Designing a minibinder for a Rhizobium LuxR family regulator

The surface to be covered is a mostly helical patch on a LuxR family transcriptional regulator from Rhizobium. It offers the nonpolar side chains of tryptophan, leucine and isoleucine, alongside histidine, arginine and acidic residues. All structures and binding effects described here are computed predictions, and none has been measured.

The target sequence is: MKIAMLSPFERTCLHWISRGWTVADIALIEGKDTAEIQACVERAVISLNADSVEQALEKMKLTRSD

The 90-residue binder starts as: SLAEEIINLLKKGAKLLMELYEEKKRTGSTKTKRYQKLKREFEKVMRKVSSKLSKFKAQAKSGEEKAIVETLRKMMKALLEALDRIEESN

Predicted structure:
């Protein structure tokens, strides 16, 4: 099963999460609504075929090493 | 004022970034004890910025206040991205 490529913004959202920022913090950082950030994180998790944000972060790390 | 508090924290964050840059340049590494200590302090400062800016944004009513919020937000984001650039370079 192929891991789908993330959009640049999806990568950005997961990046901030990996640094310990909450969805509310990311919304402030990016100047967007929290709903927009939550939807982005959910899309990223689905795109990586992950069961959780934590698993998505692990998968993103592995694909980056390639 | 809350805006002044946020500006002072952003100045502190900028100083810590310069120290992080200098430490990486000196050692070639982002894994030294000193680098990691500076990074934790930077992150602590930036979390204070986020908390206070969220509060100031909630209080902002005038167009001028909202413009100040936007300027401070952009400064916060720029400092966070600057750390990323330090850690991406060799």
């Amino acid at each position: 099963m192929k891991i789908a490529m993330l959009s640049p913004f999806e990568r950005t959202c997961l990046h901030w999460i990996s640094r310990g920022w909450t969805v509310a913090d990311i919304a402030l950082i990016e100047g967007k609504d929290t709903a927009e950030i939550q939807a982005c994180v959910e899309r990223a998790v689905i795109s990586l075929n992950a069961d959780s944000v934590e698993q998505a972060l692990e998968k993103m790390k592995l694909t980056r090493s390639d | 004022s809350l805006a002044e508090e946020i500006i002072n924290l952003l100045k502190k964050g900028a100083k810590l970034l310069m120290e992080l840059y200098e430490e990486k340049k000196r050692t070639g590494s982002t894994k030294t004890k000193r680098y990691q200590k500076l990074k934790r302090e930077f992150e602590k400062v930036m979390r204070k910025v986020s908390s206070k800016l969220s509060k100031f944004k909630a209080q902002a009513k005038s167009g001028e206040e909202k413009a100040i919020v936007e300027t401070l937000r952009k400064m916060m984001k720029a400092l966070l991205e600057a750390l990323d650039r330090i850690e991406e370079s060799n």

On the binder's second helix, Met46 and Arg47 lie against target Trp21, Ser50 hydrogen-bonds to target Asp25, and Leu53 meets target Leu28. On its third helix, Arg73, Met76 and Lys77 cover the target from Leu28 to Gly31, while Leu80, Glu81 and Asp84 face the region around target His15, Trp16 and Arg19. Each step mutates the best binder so far, called the reference.

What does Ser54→Ala do on the second helix? It is predicted to be tolerated, and the reference stays as it is. Either side chain only grazes target Leu28, so the hydroxyl appears to contribute little.

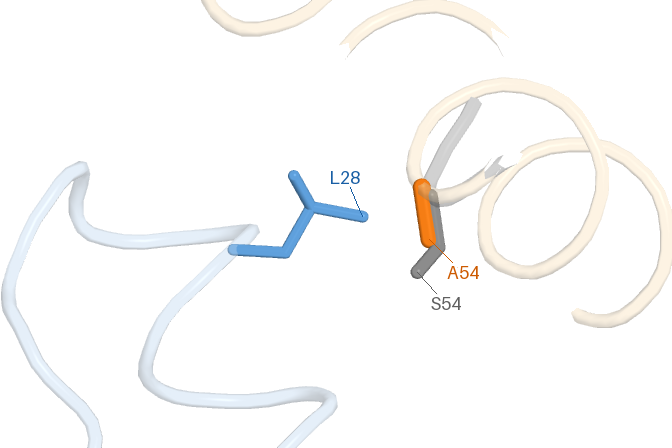
Ser54→Ala beside target Leu28, with the old side chain in gray, the new one in orange and the target in blue. Throughout, dashed lines are the polar contacts of just the one model drawn; the description keeps to bonds found in a majority of the models.

How does Met76→Thr fare on the third helix? The modelled interaction gets weaker, and the mutation is dropped. Methionine rests on target Leu28 and Ile29, whereas threonine makes no lasting contact, and binder Glu81 also leaves target Trp16. Threonine's short reach, polarity and poorer fit to a helix may all contribute.

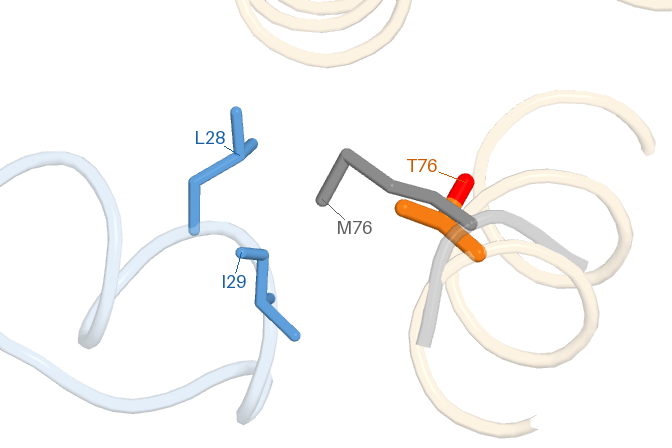
Met76→Thr with target Leu28 and Ile29.

What about Ser50→Val, Met76→Leu, Glu81→Leu and Arg85→Ala together? This design is predicted to bind better and becomes the reference, carrying all four forward. Val50 trades a hydrogen bond to target Asp25 for packing against target Trp21, Asp25 and Leu28. Leu81 keeps the contact with target Trp16 but offers the ring a nonpolar partner. Leu76 only brushes target Ile29, position 85 stays clear of the target, and binder Arg73 now leans on target Glu30. Better nonpolar matching at 50 and 81 is a plausible cause, though no single mutation can take the credit.

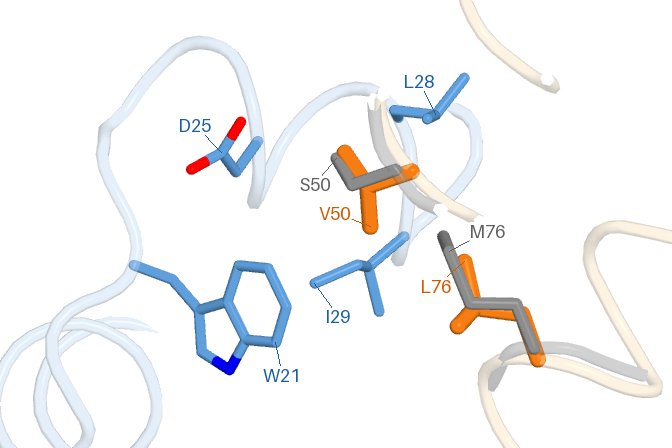
Ser50→Val and Met76→Leu with target Trp21, Asp25, Leu28 and Ile29.

What follows from Ser54→Leu, Lys77→Glu, Leu80→Tyr and Asp84→Ile? The predicted loss is large, and the reference stands. The binder can no longer be placed reliably, so only the old contacts offer clues. Lys77 forms a salt bridge with target Glu30, which glutamate would likely repel. Leu80 sits among target Trp16, Trp21 and Ile29, where tyrosine may be too bulky, and isoleucine cannot reproduce the polar links from Asp84 to target His15 and Arg19.

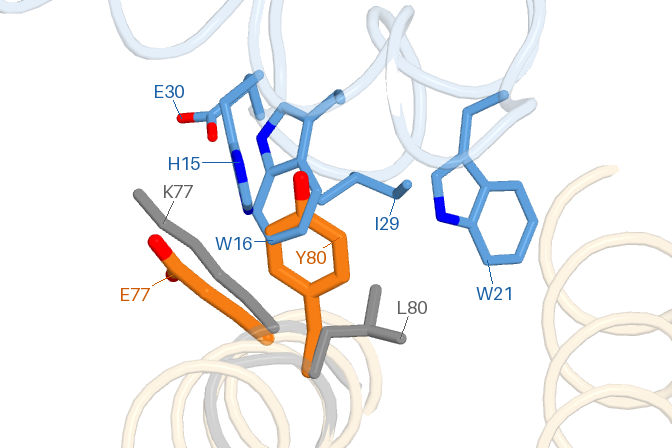
Leu80→Tyr and Lys77→Glu, overlaid on the reference pose, with target Trp16, Trp21, Ile29 and Glu30.

How does the binder respond to Leu80→Asp, Leu81→Ile, Glu87→Ala and Glu88→Asp, all on the third helix? It is predicted to bind far worse, and the set is discarded. No dependable arrangement emerges. Aspartate at 80 would bring a charge among the target's nonpolar side chains, where shedding water is costly, and Ala87 cannot keep the salt bridge that Glu87 makes with target Arg19.

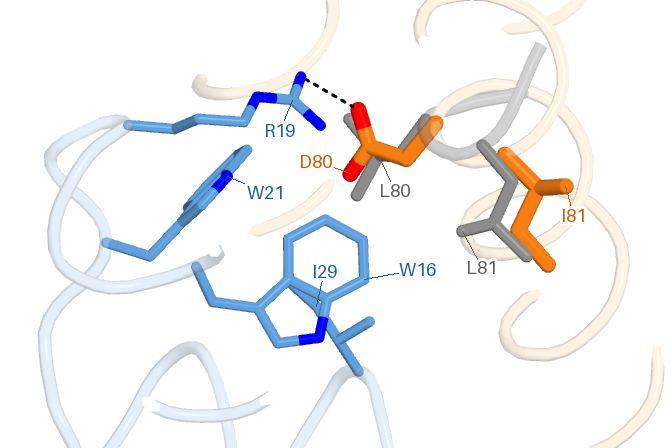
Leu80→Asp and Leu81→Ile with target Trp16, Arg19, Trp21 and Ile29.

Where do Leu53→Phe, Lys57→Ser, Arg73→Tyr and Leu81→Val lead? They are predicted to be severely damaging and are not kept. In the reference, Arg73 runs along the target from Leu28 to Gly31 and hydrogen-bonds to the backbone of target Ile29, while Leu53 and, faintly, Lys57 touch target Leu28. Rigid rings at 53 and 73 may fit this stretch poorly, but the variant's position is too uncertain to tell.

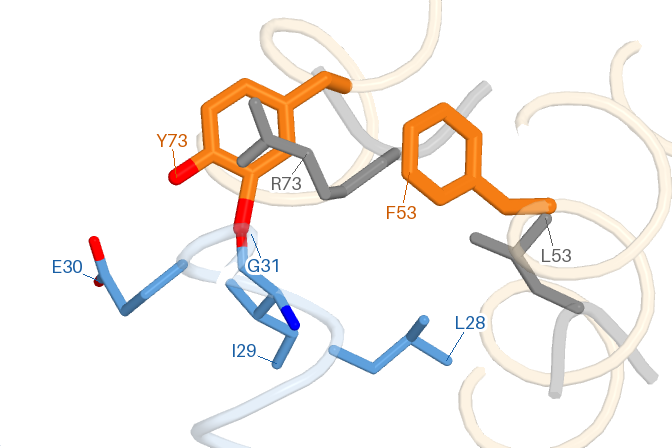
Arg73→Tyr and Leu53→Phe with target Leu28, Ile29, Glu30 and Gly31.

What happens with Leu53→Pro, Ser54→Gly, Leu81→Ile and Glu88→Ser? The modelled interaction gets much weaker, leaving the reference unchanged. Pro53 scarcely reaches target Leu28, although binder Phe56 now meets it. Ile81 still lies on target Trp16, and positions 54 and 88 lose only glancing contacts. Proline lacks the backbone hydrogen that a helix uses and glycine is very flexible, so together they may unsettle the second helix.

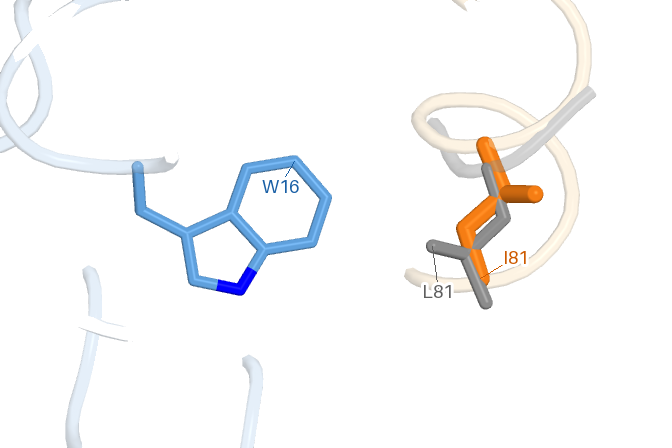
Leu81→Ile with target Trp16.

What is the effect of Asp84→Asn alone? Predicted binding is about the same, and aspartate stays. Asparagine keeps the hydrogen bond to target His15 and replaces the salt bridge to target Arg19 with a hydrogen bond. A negative charge here therefore seems dispensable.

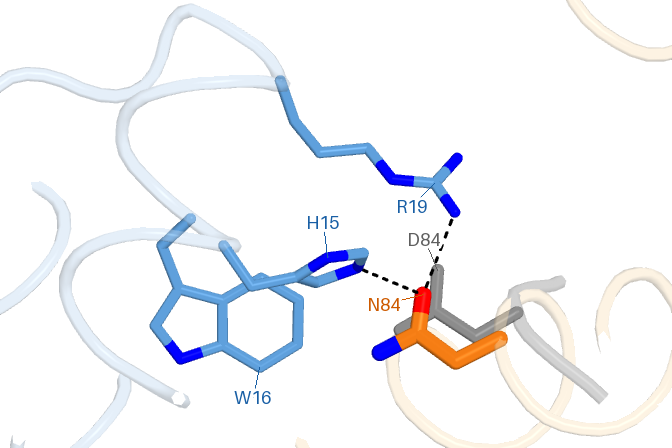
Asp84→Asn with target His15, Trp16 and Arg19.

How do Arg47→Pro, Leu53→Ala, Leu80→Tyr and Asp84→Ala work out? They bring a large predicted loss and are set aside. With no trustworthy placement of the binder, several causes remain possible. Proline may distort the second helix where Arg47 meets target Trp21 and the backbone of target Gly20. Ala53 may fall short of target Leu28, and Tyr80 may again crowd the target's tryptophans.

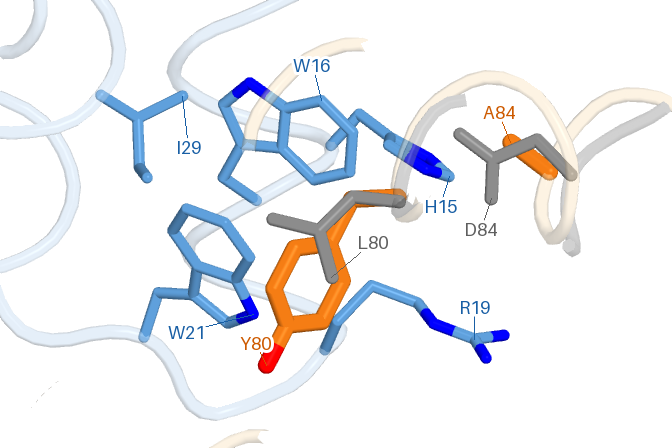
Leu80→Tyr and Asp84→Ala with target His15, Trp16, Arg19, Trp21 and Ile29.

What comes of Leu17→Ile, Ile68→Leu, Leu72→Asn and Asp84→Ala? The combination is predicted to be tolerated, without displacing the reference. Binder position 17 on the first helix and positions 68 and 72 on the third have no persistent target contact before or after. Ala84 gives up the polar links to target His15 and Arg19 and only skims the histidine. Binder Glu43 gains a salt bridge to target Arg19, which may compensate.

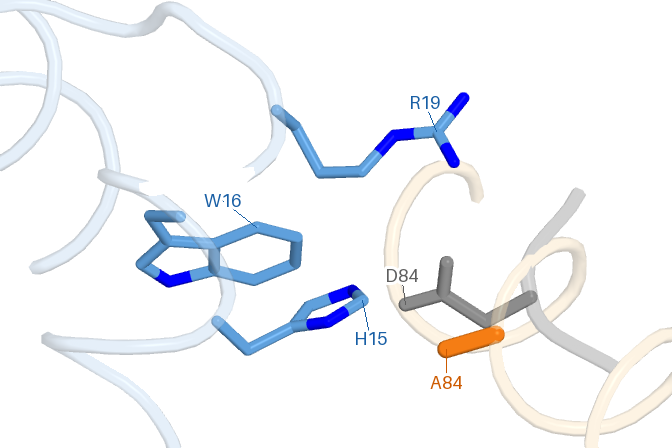
Asp84→Ala with target His15, Trp16 and Arg19.

What if the mutations are Arg47→Leu, Lys77→Leu, Leu81→Ala and Asp84→Glu? The design is predicted to bind far worse and goes no further. Its position on the target is unresolved. The leucines cannot form the hydrogen bond to target Gly20 or the salt bridge to target Glu30, and Ala81 offers target Trp16 less surface. These losses seem likelier causes than the conservative change at 84, though the step does not separate them.

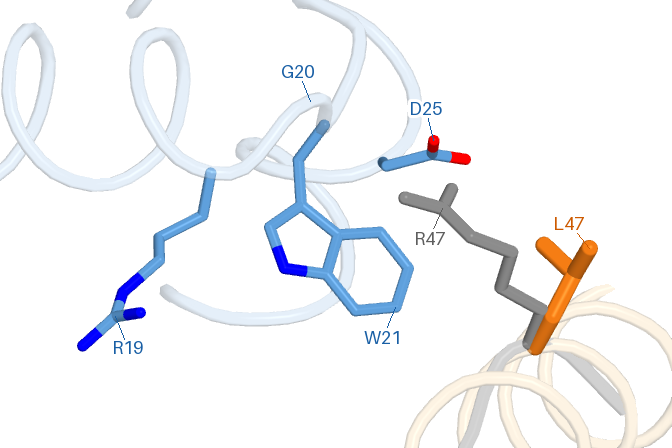
Arg47→Leu, overlaid on the reference pose, with target Arg19, Gly20, Trp21 and Asp25.

How about Leu53→Met, Arg73→Gln, Lys77→Thr and Leu80→Gln? The modelled interaction weakens sharply, so the reference holds. No convincing complex is found. The set removes positive charges near target Glu30 and puts a polar amide among target Trp16, Trp21 and Ile29, probably harming both charge pairing and nonpolar packing.

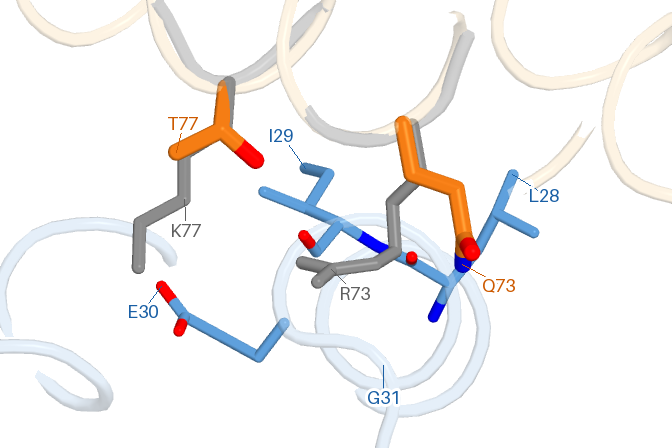
Arg73→Gln and Lys77→Thr, overlaid on the reference pose, with target Leu28 through Gly31.

What does Arg73→Val do by itself? It is predicted to be damaging, and arginine is retained. Valine still meets target Leu28 and Ile29, but it loses the backbone hydrogen bond and does not extend to target Glu30 or Gly31. This suggests that arginine's length and polar tip both serve the interface.

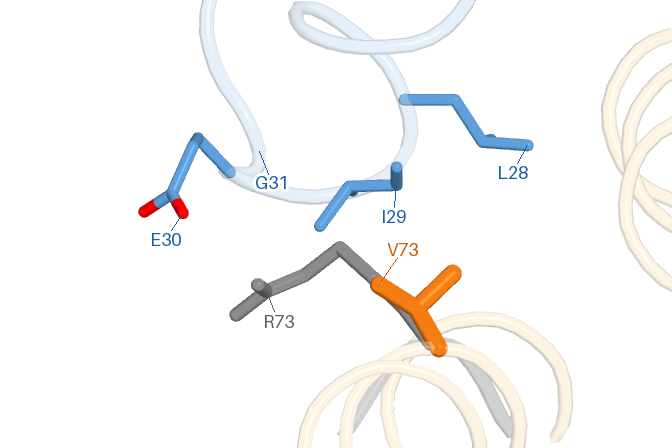
Arg73→Val with target Leu28, Ile29, Glu30 and Gly31.

And Arg73→Ile? Here the predicted loss is large, and arginine again stays. Isoleucine keeps the same partners as valine, but binder Leu53 also comes off target Leu28, and binder Lys77 no longer packs against target Glu30. The larger branched side chain may shift how the helices sit, which could explain the heavier cost.

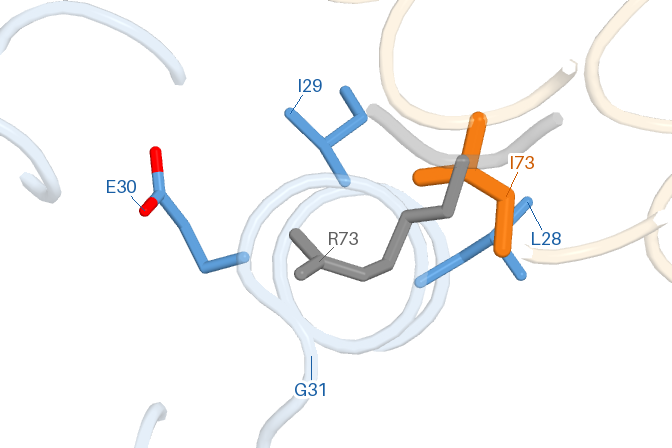
Arg73→Ile with target Leu28, Ile29, Glu30 and Gly31.

What results from Arg47→Leu, Val50→Ala, Arg73→Tyr and Glu88→Gln? Predicted binding is much worse, and none is carried forward. Leu47 lies against target Trp21 and Asp25, but Ala50 retains only target Leu28, and Tyr73 loses both that leucine and the backbone hydrogen bond. Binder Met46, Leu53 and Lys77 part from target Trp21, Leu28 and Ile29, respectively. New contacts from binder Glu43, Lys57 and Asp84 apparently do not make up for the disrupted packing.

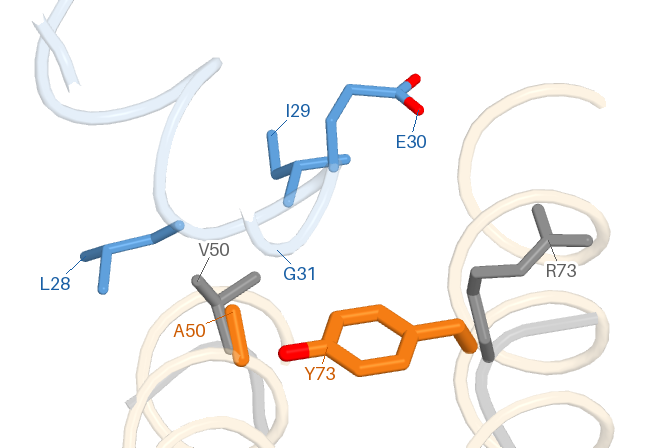
Arg73→Tyr and Val50→Ala, with the old binder overlaid on the new pose, beside target Leu28 through Gly31.

How do Leu53→Arg, Leu76→Tyr, Leu80→Ile and Asp84→Phe affect the design? They are predicted to be highly damaging, and the reference remains. The variant has no well-defined binding position. Arg53 would bring a charge to target Leu28, the rings at 76 and 84 add bulk, and isoleucine may not match the shape of Leu80 against the target's tryptophans. Any of these could contribute.

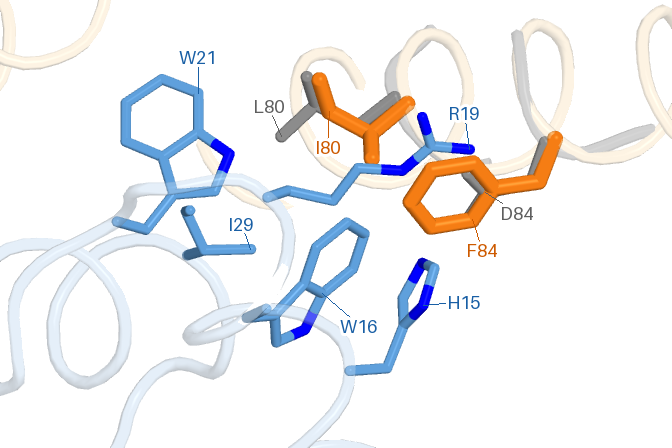
Asp84→Phe and Leu80→Ile, overlaid on the reference pose, with target His15, Trp16, Arg19, Trp21 and Ile29.

What does Glu43→Met do on the second helix? It gives a predicted gain and enters the reference. Glutamate has no stable target contact, whereas methionine settles against target Trp21. Its flexible, nonpolar side chain suits an aromatic ring, and the added packing appears to outweigh the lost hydrogen bond from binder Arg47 to target Gly20.

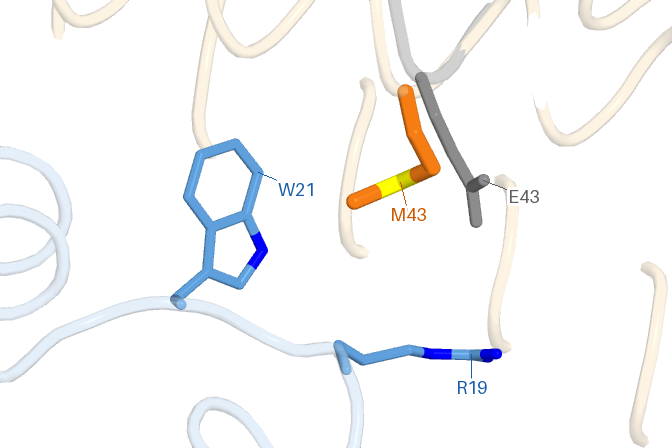
Glu43→Met with target Arg19 and Trp21.

The best design overall carries Glu43→Met, Ser50→Val, Met76→Leu, Glu81→Leu and Arg85→Ala. It is predicted to bind far better than the start, and its interface is modelled with confidence.

Its sequence is: SLAEEIINLLKKGAKLLMELYEEKKRTGSTKTKRYQKLKREFMKVMRKVVSKLSKFKAQAKSGEEKAIVETLRKMLKALLLALDAIEESN

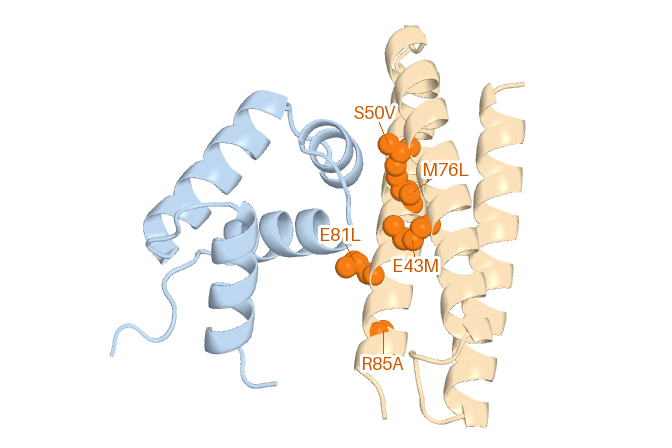
The final complex, with the target in pale blue, the binder in pale orange and the side chains that differ from the start as orange spheres.

The predictions favor a binder that covers the target's nonpolar side chains with medium-sized nonpolar ones: Met43 and Met46 on target Trp21, Val50 between target Trp21 and Leu28, Leu53 on target Leu28, Leu80 among target Trp16, Trp21 and Ile29, and Leu81 on target Trp16. Of these, only Met43 is tested alone, so the case for the others rests on contacts and combined mutations.

Beside this patch, the predictions favor a long, hydrogen-bonding arginine at binder position 73 and, less directly, a lysine at 77 to pair with target Glu30. Binder Asp84 and Glu87 pair with target Arg19, although position 84 also accepts asparagine and, in one combination, alanine. The clearest things to avoid are valine or isoleucine at 73 and threonine at 76. The combined steps also caution against proline in the second helix, polar or bulky replacements for Leu80, and changing several established contacts at once.